A binder for the HigA2-like helix-turn-helix domain-containing protein of a Poribacteria bacterium faced a mixed chemical problem. The site combined exposed hydrophobic side chains on a helix with charged neighbours and a nearby strand, so a nanobody had to cover the greasy surface without leaving polar groups buried and unpaired. All structures and binding effects described here were predicted by computer, not measured in a laboratory.

Target sequence: MKKEKKKIKKSSIDAFNDSADSNSDEAFIKTRFAVIIRDVMIERGLEGGKAAETLDINKSEADALLKGKFSDFSLGCLLSLLDRLDIYVEFVVHEIPPGEPPKGLRISTSF

Starting nanobody: EVQLVESGGGLVQAGDSLRLSCTASGRYSSSDFFAWFRQAPGKEREFVSVIVRSSRVSDYADSVRGRFSISADSAKNTVYLQMNSLKPEDTAVYYCAVIPVDSGYVWFGASGIKHWGQGTQVTVSS

Backbone model:
């Protein structure tokens, strides 16, 4: 019994990627970052060539971001855009205590 | 609390189109996520699409990208899922959900969503 659990134990990243919740979590995380990026772009008046230069992307991509079209952007790309906007992102990893239910990914914002 | 009512499901043939509606009442924000999920018999509930009404930011599962379109009616508290080029694999009960996005800590994931509609059945025959 206990040896069987040890033999099939996966890393937390592998378990996340295999679950049905991982697909919705990734989409919601991307959506959360996309809203932040778009809202910051609007607040700072970033559009057209200025946005393209600031974000190191082409004008078509900058226009898509302002229209809320983020589906073609990878999570890694969105993190890079946040960095180009000077938005700090911190990852904190917690071990789930024994006997507690599994948890999904969480985003906490100060704003 | 928020109440969600899905409608627009039905029996259609492969290649047909169908539009689902999700009408919300009660307490919610234009910044909240509205999402569509679906559940085929014997399968886990899976993500289909999400929209943030205030910003029109949206996304789709790979299996429906290019065929489905999510939108919101500015005059109503309604989110739509336009489903084109339907396949038998799209057969499922479709659920609407609202995910609050307040400042601070937010729980993501289908298992963490507490407010679902009753669902609307979509059946696509070959």
């Amino acid at each position: 019994m206990k040896k069987e659990k040890k033999k099939i134990k996966k890393s937390s990243i592998d378990a996340f990627n295999d679950s049905a919740d991982s697909n919705s979590d990734e989409a919601f995380i991307k959506t959360r970052f996309a809203v932040i990026i778009r809202d910051v772009m609007i607040e700072r008046g970033l559009e057209g060539g200025k946005a393209a230069e600031t974000l190191d992307i082409n004008k078509s991509e900058a226009d898509a971001l302002l229209k809320g079209k983020f589906s073609d952007f990878s999570l890694g790309c969105l993190l890079s855009l946040l960095d180009r906007l000077d938005i700090y992102v911190e990852f904190v990893v917690h071990e789930i205590p024994p006997g507690e239910p599994p948890k999904g990914l969480r985003i906490s914002t100060s704003f | 609390e928020v109440q969600l009512v899905e409608s627009g499901g039905g029996l259609v043939q492969a290649g047909d189109s169908l539009r689902l509606s999700c009408t919300a009442s009660g307490r919610y924000s234009s910044s909240d996520f509205f999402a569509w999920f679906r559940q085929a018999p014997g399968k886990e509930r899976e993500f289909v699409s999400v929209i943030v009404r205030s910003s029109r930011v949206s996304d789709y599962a790979d299996s429906v990208r290019g065929r489905f379109s999510i939108s919101a009616d500015s005059a109503k508290n309604t989110v739509y899922l336009q489903m084109n080029s339907l396949k038998p694999e799209d057969t499922a009960v479709y659920y609407c959900a609202v995910i609050p996005v307040d400042s601070g800590y937010v729980w993501f994931g289908a298992s963490g969503i507490k407010h679902w509609g009753q669902g609307t059945q979509v059946t696509v025959s070959s």

Numbering runs sequentially along each chain and follows no antibody scheme. At the start, binder F33, A35, F37, F47, V50 and I99 surrounded target F28. Of the nanobody's binding loops, CDR2 lay against target V35, R38 and F70, while CDR3 reached toward the target's C-terminal segment.

## Round 1

The first variant carried S55Q/V57H/Y105V/W107E. In CDR2, S55 had rested against target R38, and V57 against target T31, V35 and F70. In CDR3, Y105 had touched target R106, and W107 target K103 and G104.

The variant was predicted to bind worse, and the starting design was kept. No reliable pose emerged. A polar histidine may have suited the hydrophobic patch poorly, but no single mutation could be blamed.

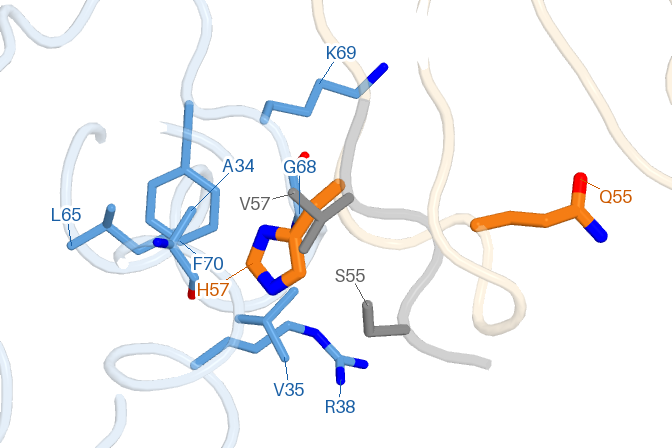
V57H and S55Q are laid onto the earlier pose near target V35, R38 and F70, with old side chains gray, new ones orange and target residues blue. Here and below, any dashes link polar atoms that lie close in one sampled model; the text counts only contacts that most of the models share.

## Round 2

Y105S/W107Y changed only the two CDR3 aromatics, which had lain on target R106 and on target K103 and G104, respectively.

This pair outperformed the start in silico and was carried forward. Binder S105 hydrogen-bonded to target S108, and binder Y107 both packed against and hydrogen-bonded to target R106. Binder G104 and V106 gained contacts with target R32, as did binder F47 with target D21. The smaller side chains probably let CDR3 settle along the target strand.

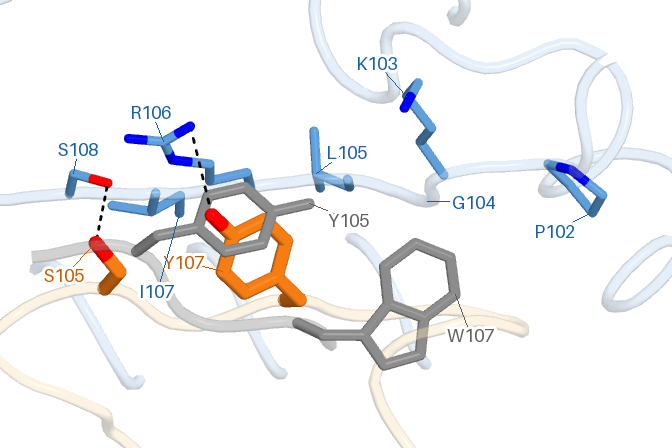
W107Y and Y105S are shown beside target R106, I107 and S108.

## Round 3

Next came F33L/F108Y/G109W/S111R. Binder F33 had covered target F28, T31 and R32, while F108 had sat among target F28, L105 and I107, pairing backbones with L105. Binder G109 had no stable partner, and S111 had hydrogen-bonded to the target K103 backbone.

The predicted effect was strongly negative, and the variant, which could not be placed with confidence, was dropped. Three enlarged residues may have crowded CDR3, or the ring at binder position 33 may have been missed.

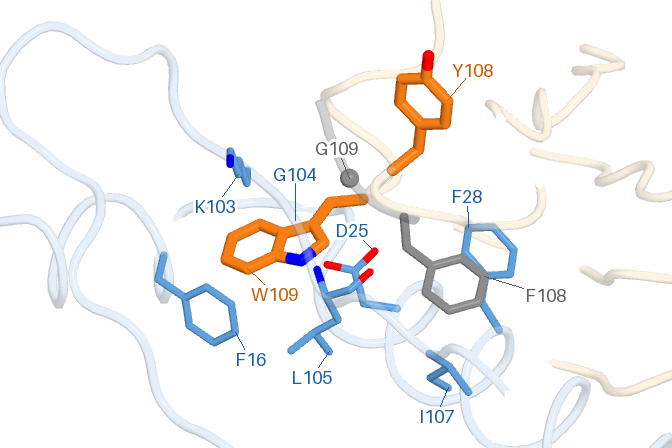
F108Y and G109W appear with target D25, F28, L105 and I107.

## Round 4

G104N/F108L altered two residues along the target strand. The backbone of binder G104 had hydrogen-bonded to target R32 and T109, and binder F108 had contacted target F28, L105 and I107.

Predicted binding was essentially unchanged, and neither mutation was adopted. Both positions kept their backbone bonds, with N104 adding packing on target T109 and L108 reaching target I29. An aromatic ring therefore seemed dispensable at binder position 108.

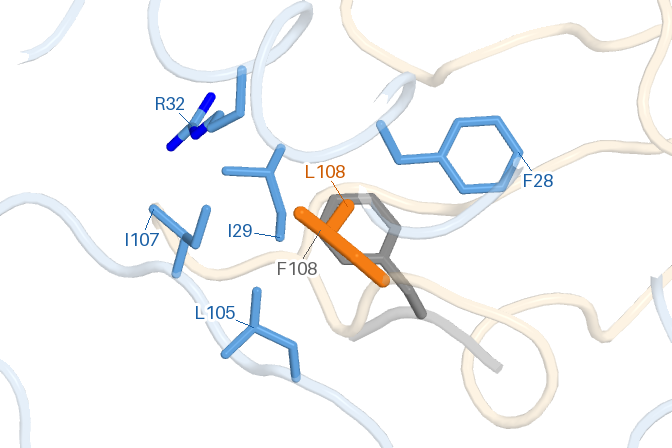
F108L is shown among target F28, I29, L105 and I107.

## Round 5

In F33D/S58Q/I99Y/S105N, two of the replaced residues, F33 and I99, had flanked target F28. Binder S58 had only grazed target G68, K69 and F70, and S105 had hydrogen-bonded to target S108.

By the model, this variant was far less likely to bind than the best design so far, and it had no dependable pose. Burying an aspartate against a phenyl ring is costly, which offered one plausible cause.

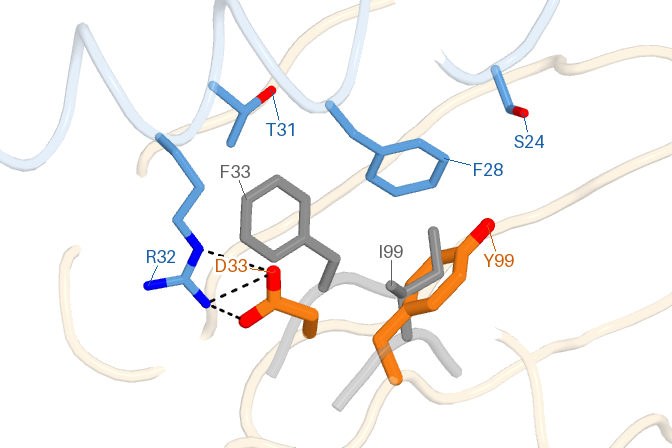
F33D and I99Y are drawn near target F28, T31 and R32.

## Round 6

D59K/A110L reversed a CDR2 charge and enlarged a CDR3 side chain. Binder D59 had lain against target A27 and F70, whereas A110 had made no lasting contact.

The pair underperformed badly in silico and was discarded. Its placement was uncertain, although repulsion between the new lysine and nearby target K30 may have contributed.

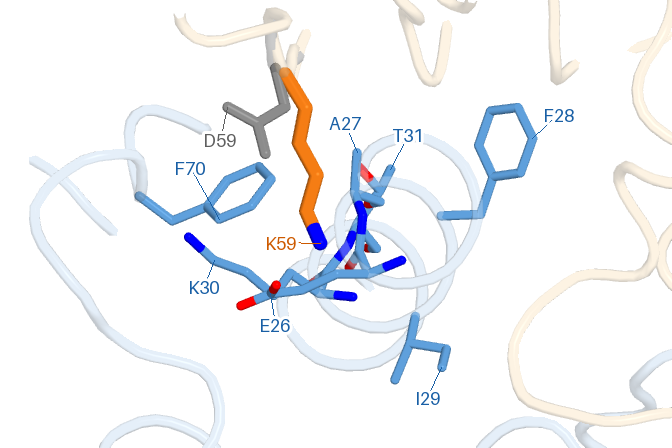
D59K is laid onto the earlier pose beside target A27, K30 and F70.

## Round 7

This round combined F33N/S55A/S58Y/S105N. Binder F33 had packed against target F28, T31 and R32, and S55 against target R38. Binder S58 had skimmed the target loop around K69, and S105 had bonded to target S108.

Predicted binding was much worse, with no convincing pose, and nothing was retained. Suspicion again fell on the loss of F33, though S105N had also been present in round 5.

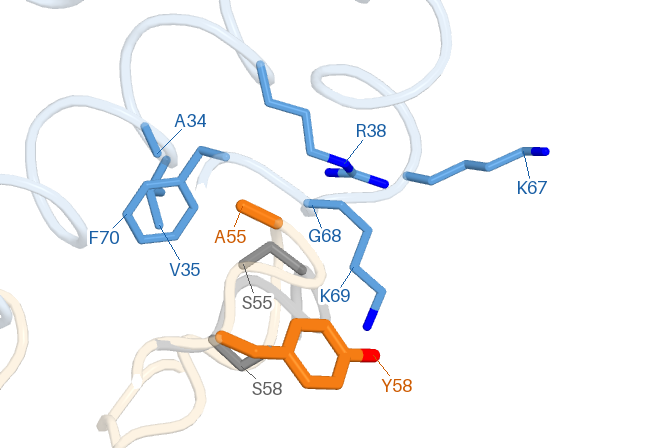
S58Y and S55A are overlaid on the earlier pose near target R38, G68 and F70.

## Round 8

F33A/S55L/R56M/S58N removed the ring beside target F28 and the serine against target R38. Binder R56 and S58 had only brushed the target stretch from K67 to F70.

The variant was far inferior by the score and was set aside, its contacts unresolved. Alanine probably left target F28 poorly covered, but the CDR2 mutations could also have mattered.

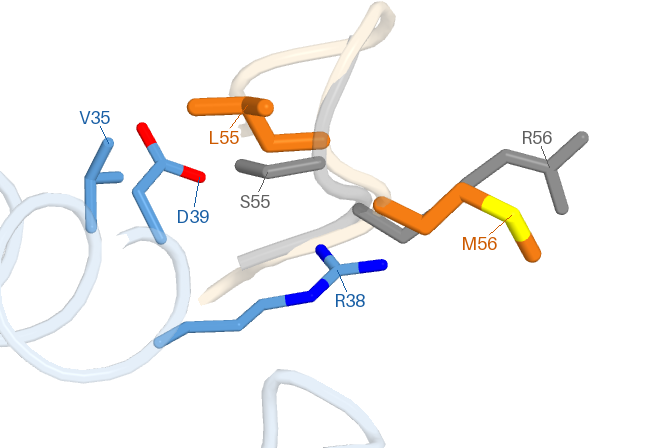
S55L and R56M are shown with target V35, R38 and D39.

## Round 9

S58T/F108L/G109S/A110F changed one well-packed residue, binder F108, which had touched target F28, L105 and I107. Binder S58 had made glancing contact around target G68, and G109 and A110 had no consistent partners.

The predicted effect was positive, and all four mutations joined the best design so far. T58 formed a backbone hydrogen bond with target G68. L108 packed against target F28, I29, R32 and I107 while still pairing with target L105. S109 made only faint contact, but F110 rested on target D21 and bonded through its backbone to target D25. Elsewhere, binder S55 gained a backbone bond to target R38, while binder F47 and Y107 lost their hydrogen bonds to the target.

Because F108L had brought no gain alongside G104N, the benefit probably involved the other mutations or their combination.

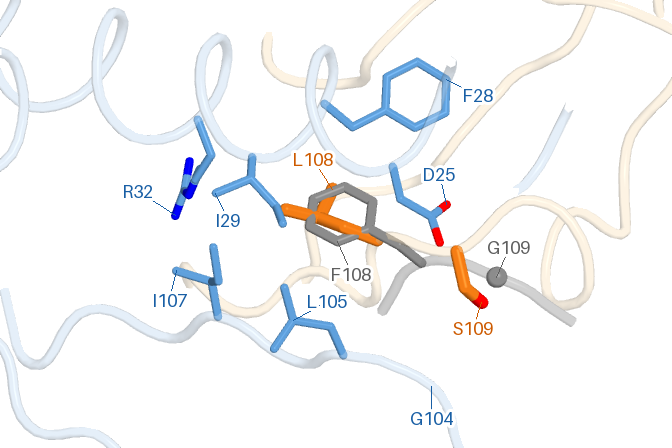
F108L and G109S appear beside target D25, F28, I29 and L105.

## Round 10

G104E/S105H replaced two small CDR3 residues. Binder G104 had made backbone bonds to target R32 and T109, and S105 had hydrogen-bonded to target R106 and S108.

The variant was predicted to bind worse and was not kept. E104 exchanged the earlier backbone bonds for one to target S108, H105 made only slight contact, and binder V106 left target R32. The larger side chains apparently disturbed the loop's alignment with the strand.

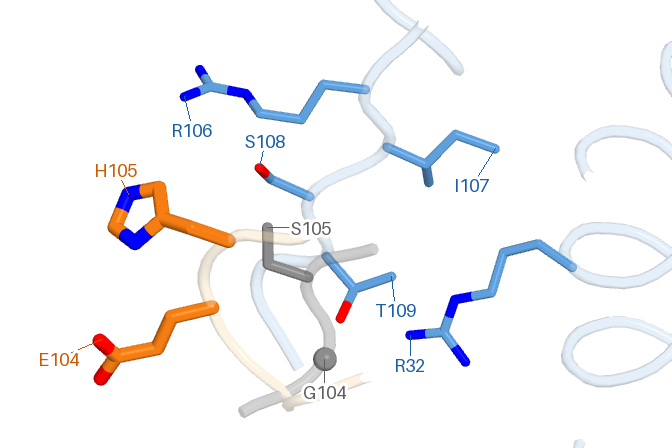
S105H and G104E are drawn with target R32, R106, S108 and T109.

## Round 11

The next set was R56G/T58S/I99Q/F110R. Binder R56 had lightly touched target K67 and G68, and T58 had bonded to the target G68 backbone. Binder I99 had packed against target F28, and F110 had met target D21 and D25.

The set greatly underperformed the best design so far in silico. R110 formed a salt bridge with target D21, but Q99 lost steady contact, G56 remained marginal, and the backbone bonds at binder positions 58 and 110 disappeared. The new ion pair seemingly could not repay the lost packing and hydrogen bonding.

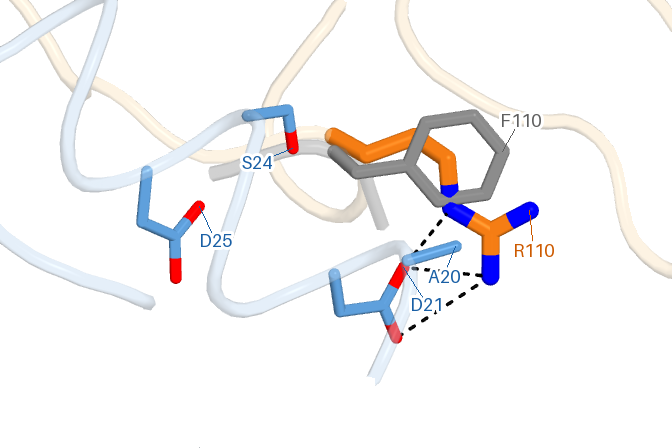
F110R is shown near target D21, S24 and D25.

## Round 12

V52G/D59R acted on CDR2, where V52 had touched target V35 and D59 had touched target F70.

Binding became far less likely by the model, and the pair was dropped without a trustworthy pose. Glycine would have removed hydrophobic cover, while arginine, like the earlier lysine, may have been repelled by target K30.

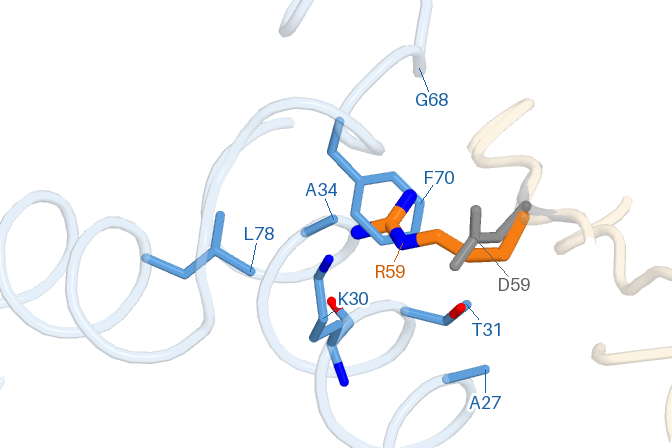
D59R is laid onto the earlier pose near target K30, T31 and F70.

## Round 13

R53P/L108V paired a proline in CDR2 with a shorter side chain in CDR3. Binder R53 had no regular target contact, whereas L108 had packed against target F28, I29, R32 and I107.

The result was superior by the score, and both mutations were carried forward. V108 kept the backbone bond to target L105 and packed against target F28, I29, L105 and I107, while binder S109 settled against target G104. Valine favors an extended backbone and may have suited the strand pairing. P53 made no stable contact but could have stiffened CDR2, so the credit could not be assigned.

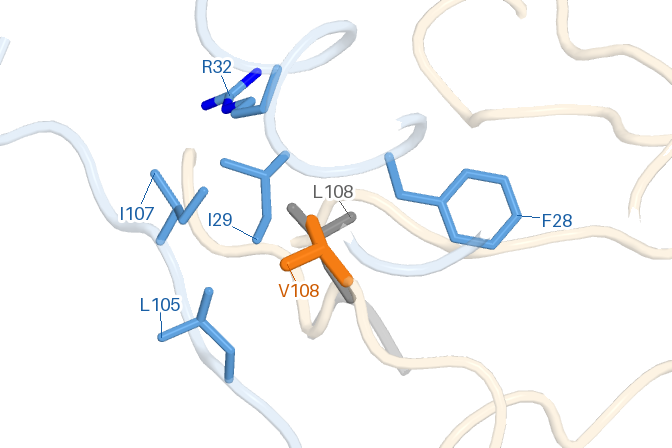
L108V appears among target F28, I29, L105 and I107.

## Round 14

In V50P/S55N, the old valine had lain against target F28, and the serine backbone had bonded to target R38.

The predicted effect was large and negative, so the pair was rejected. The contacts did not explain this: P50 still touched target F28, and N55 kept its backbone bond while adding contacts with target V35 and D39. Proline, which lacks an amide hydrogen, may have disrupted the nanobody's own sheet.

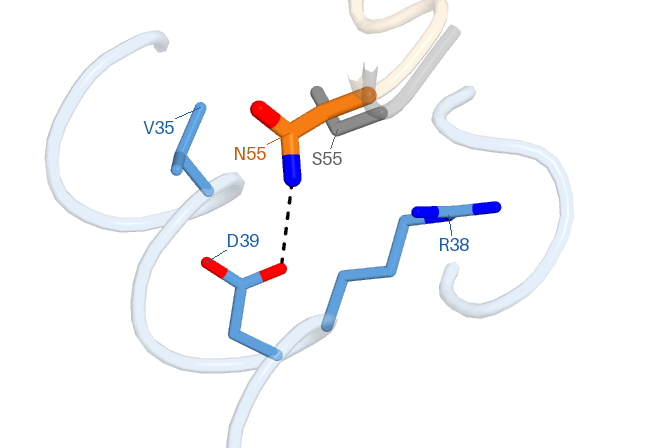
S55N is drawn beside target V35, R38 and D39.

## Round 15

R56E/G104I reversed a positive charge that had sat close to target R38 and replaced the glycine whose backbone had bonded to target R32 and T109.

This variant underperformed in silico and was not adopted. E56 merely brushed target K67 and G68, and I104 preserved the backbone bonds. The contacts gave no clear cause, though branched isoleucine may have strained a loop that had tolerated asparagine.

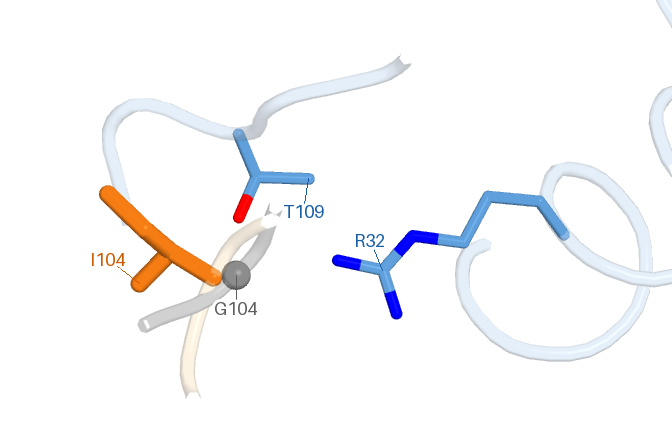
G104I is shown with target R32 and T109.

## Round 16

S105T/V108L slightly enlarged two CDR3 residues. Binder S105 had hydrogen-bonded to target S108, and V108 had fitted among target F28, I29, L105 and I107.

The pair was predicted to bind worse, leaving the best design so far unchanged. T105 retained the hydrogen bond and added packing, while L108 traded packing on target I29 and L105 for target R32. Together with round 13, this suggested a preference for valine, although neither round isolated it.

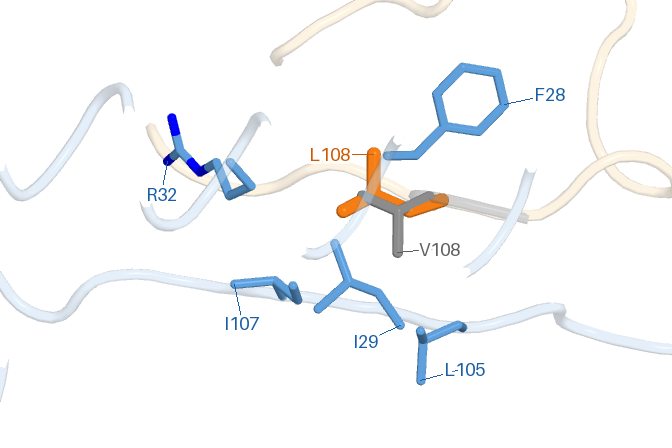
V108L appears with target F28, I29, R32 and L105.

## Round 17

V52L/I99V/S105P/Y107A replaced binder residues that had contacted target V35, F28, S108 and R106, respectively.

By the score, the variant was greatly inferior, and it was abandoned with no reliable placement. Proline may have distorted CDR3 while alanine removed the ring against target R106, but the two conservative mutations could not be cleared.

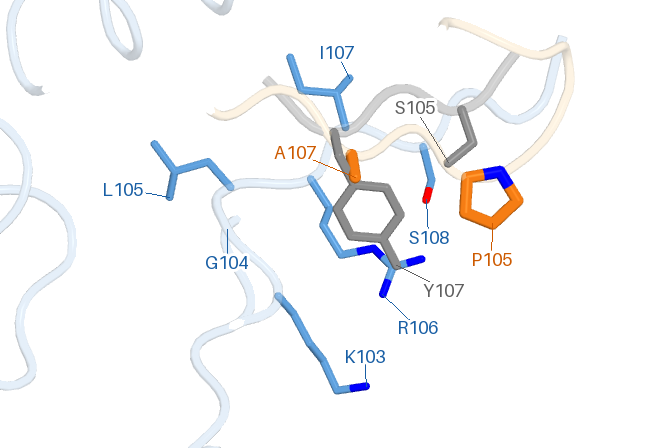
Y107A and S105P are drawn along target R106, I107 and S108.

## Round 18

F33N/V52F/V57Y/V106Y removed one aromatic ring and introduced three. Binder F33 had covered target F28, T31 and R32. Binder V52 and V57 had shared target V35, with V57 also touching target T31, A34 and F70. Binder V106 had lain on target R32 and paired backbones with target I107.

The variant was predicted to bind far worse, gave no credible pose and was discarded. The rings may have overfilled spaces suited to valine, compounding any cost of losing F33.

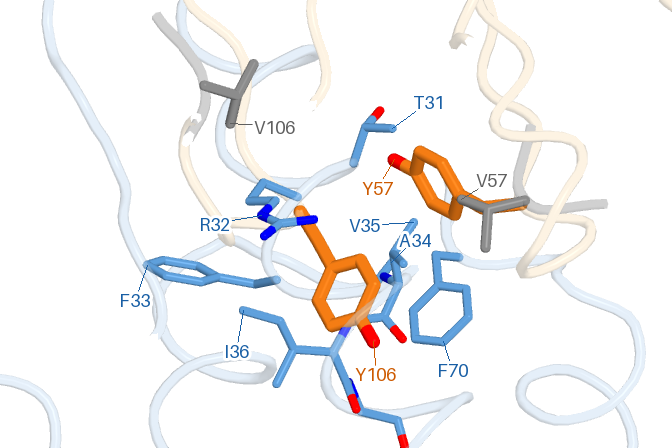
V57Y and V106Y are overlaid on the earlier pose near target T31, R32, V35 and F70.

## The design and its site

The best design overall came from round 13 and carried R53P/S58T/Y105S/W107Y/F108V/G109S/A110F. It was predicted to bind far better than the start, with moderate confidence in the modelled interface.

Final nanobody: EVQLVESGGGLVQAGDSLRLSCTASGRYSSSDFFAWFRQAPGKEREFVSVIVPSSRVTDYADSVRGRFSISADSAKNTVYLQMNSLKPEDTAVYYCAVIPVDSGSVYVSFSGIKHWGQGTQVTVSS

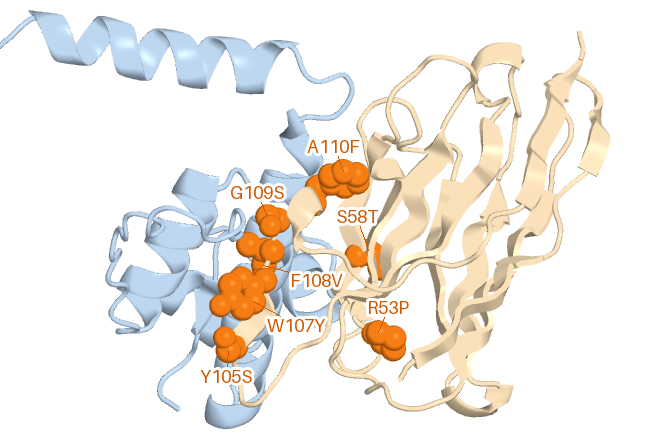
The whole final complex shows the target in pale blue and the binder in pale orange, with side chains that differ from the start as orange spheres.

The predictions favored a hydrophobic enclosure for target F28, built from binder F33, A35, F37, F47, V50, I99, V108 and I113, with compact valines at binder positions 52 and 57 over target V35. They also favored a CDR3 paired with the target strand, the backbones of binder G104, V106 and V108 bonding to target T109, I107 and L105. Along that loop, the preferred combination had a small hydroxyl side chain at 105, tyrosine at 107 against target R106, and a short, branched hydrophobic residue at 108. At the rim, binder D59 formed a salt bridge with target K30, and the backbones of binder S55, T58 and F110 held target R38, G68 and D25.

The predictions disfavored variants that replaced binder F33 or I99, put a positive charge at 59, placed proline at 50 or 105, or introduced glutamate or isoleucine at 104. Each of these came with other mutations, so the individual warnings remained inferences. Overall, the model favored keeping the hydrophobic cover and backbone pairing intact over adding polar side-chain contacts at the edge.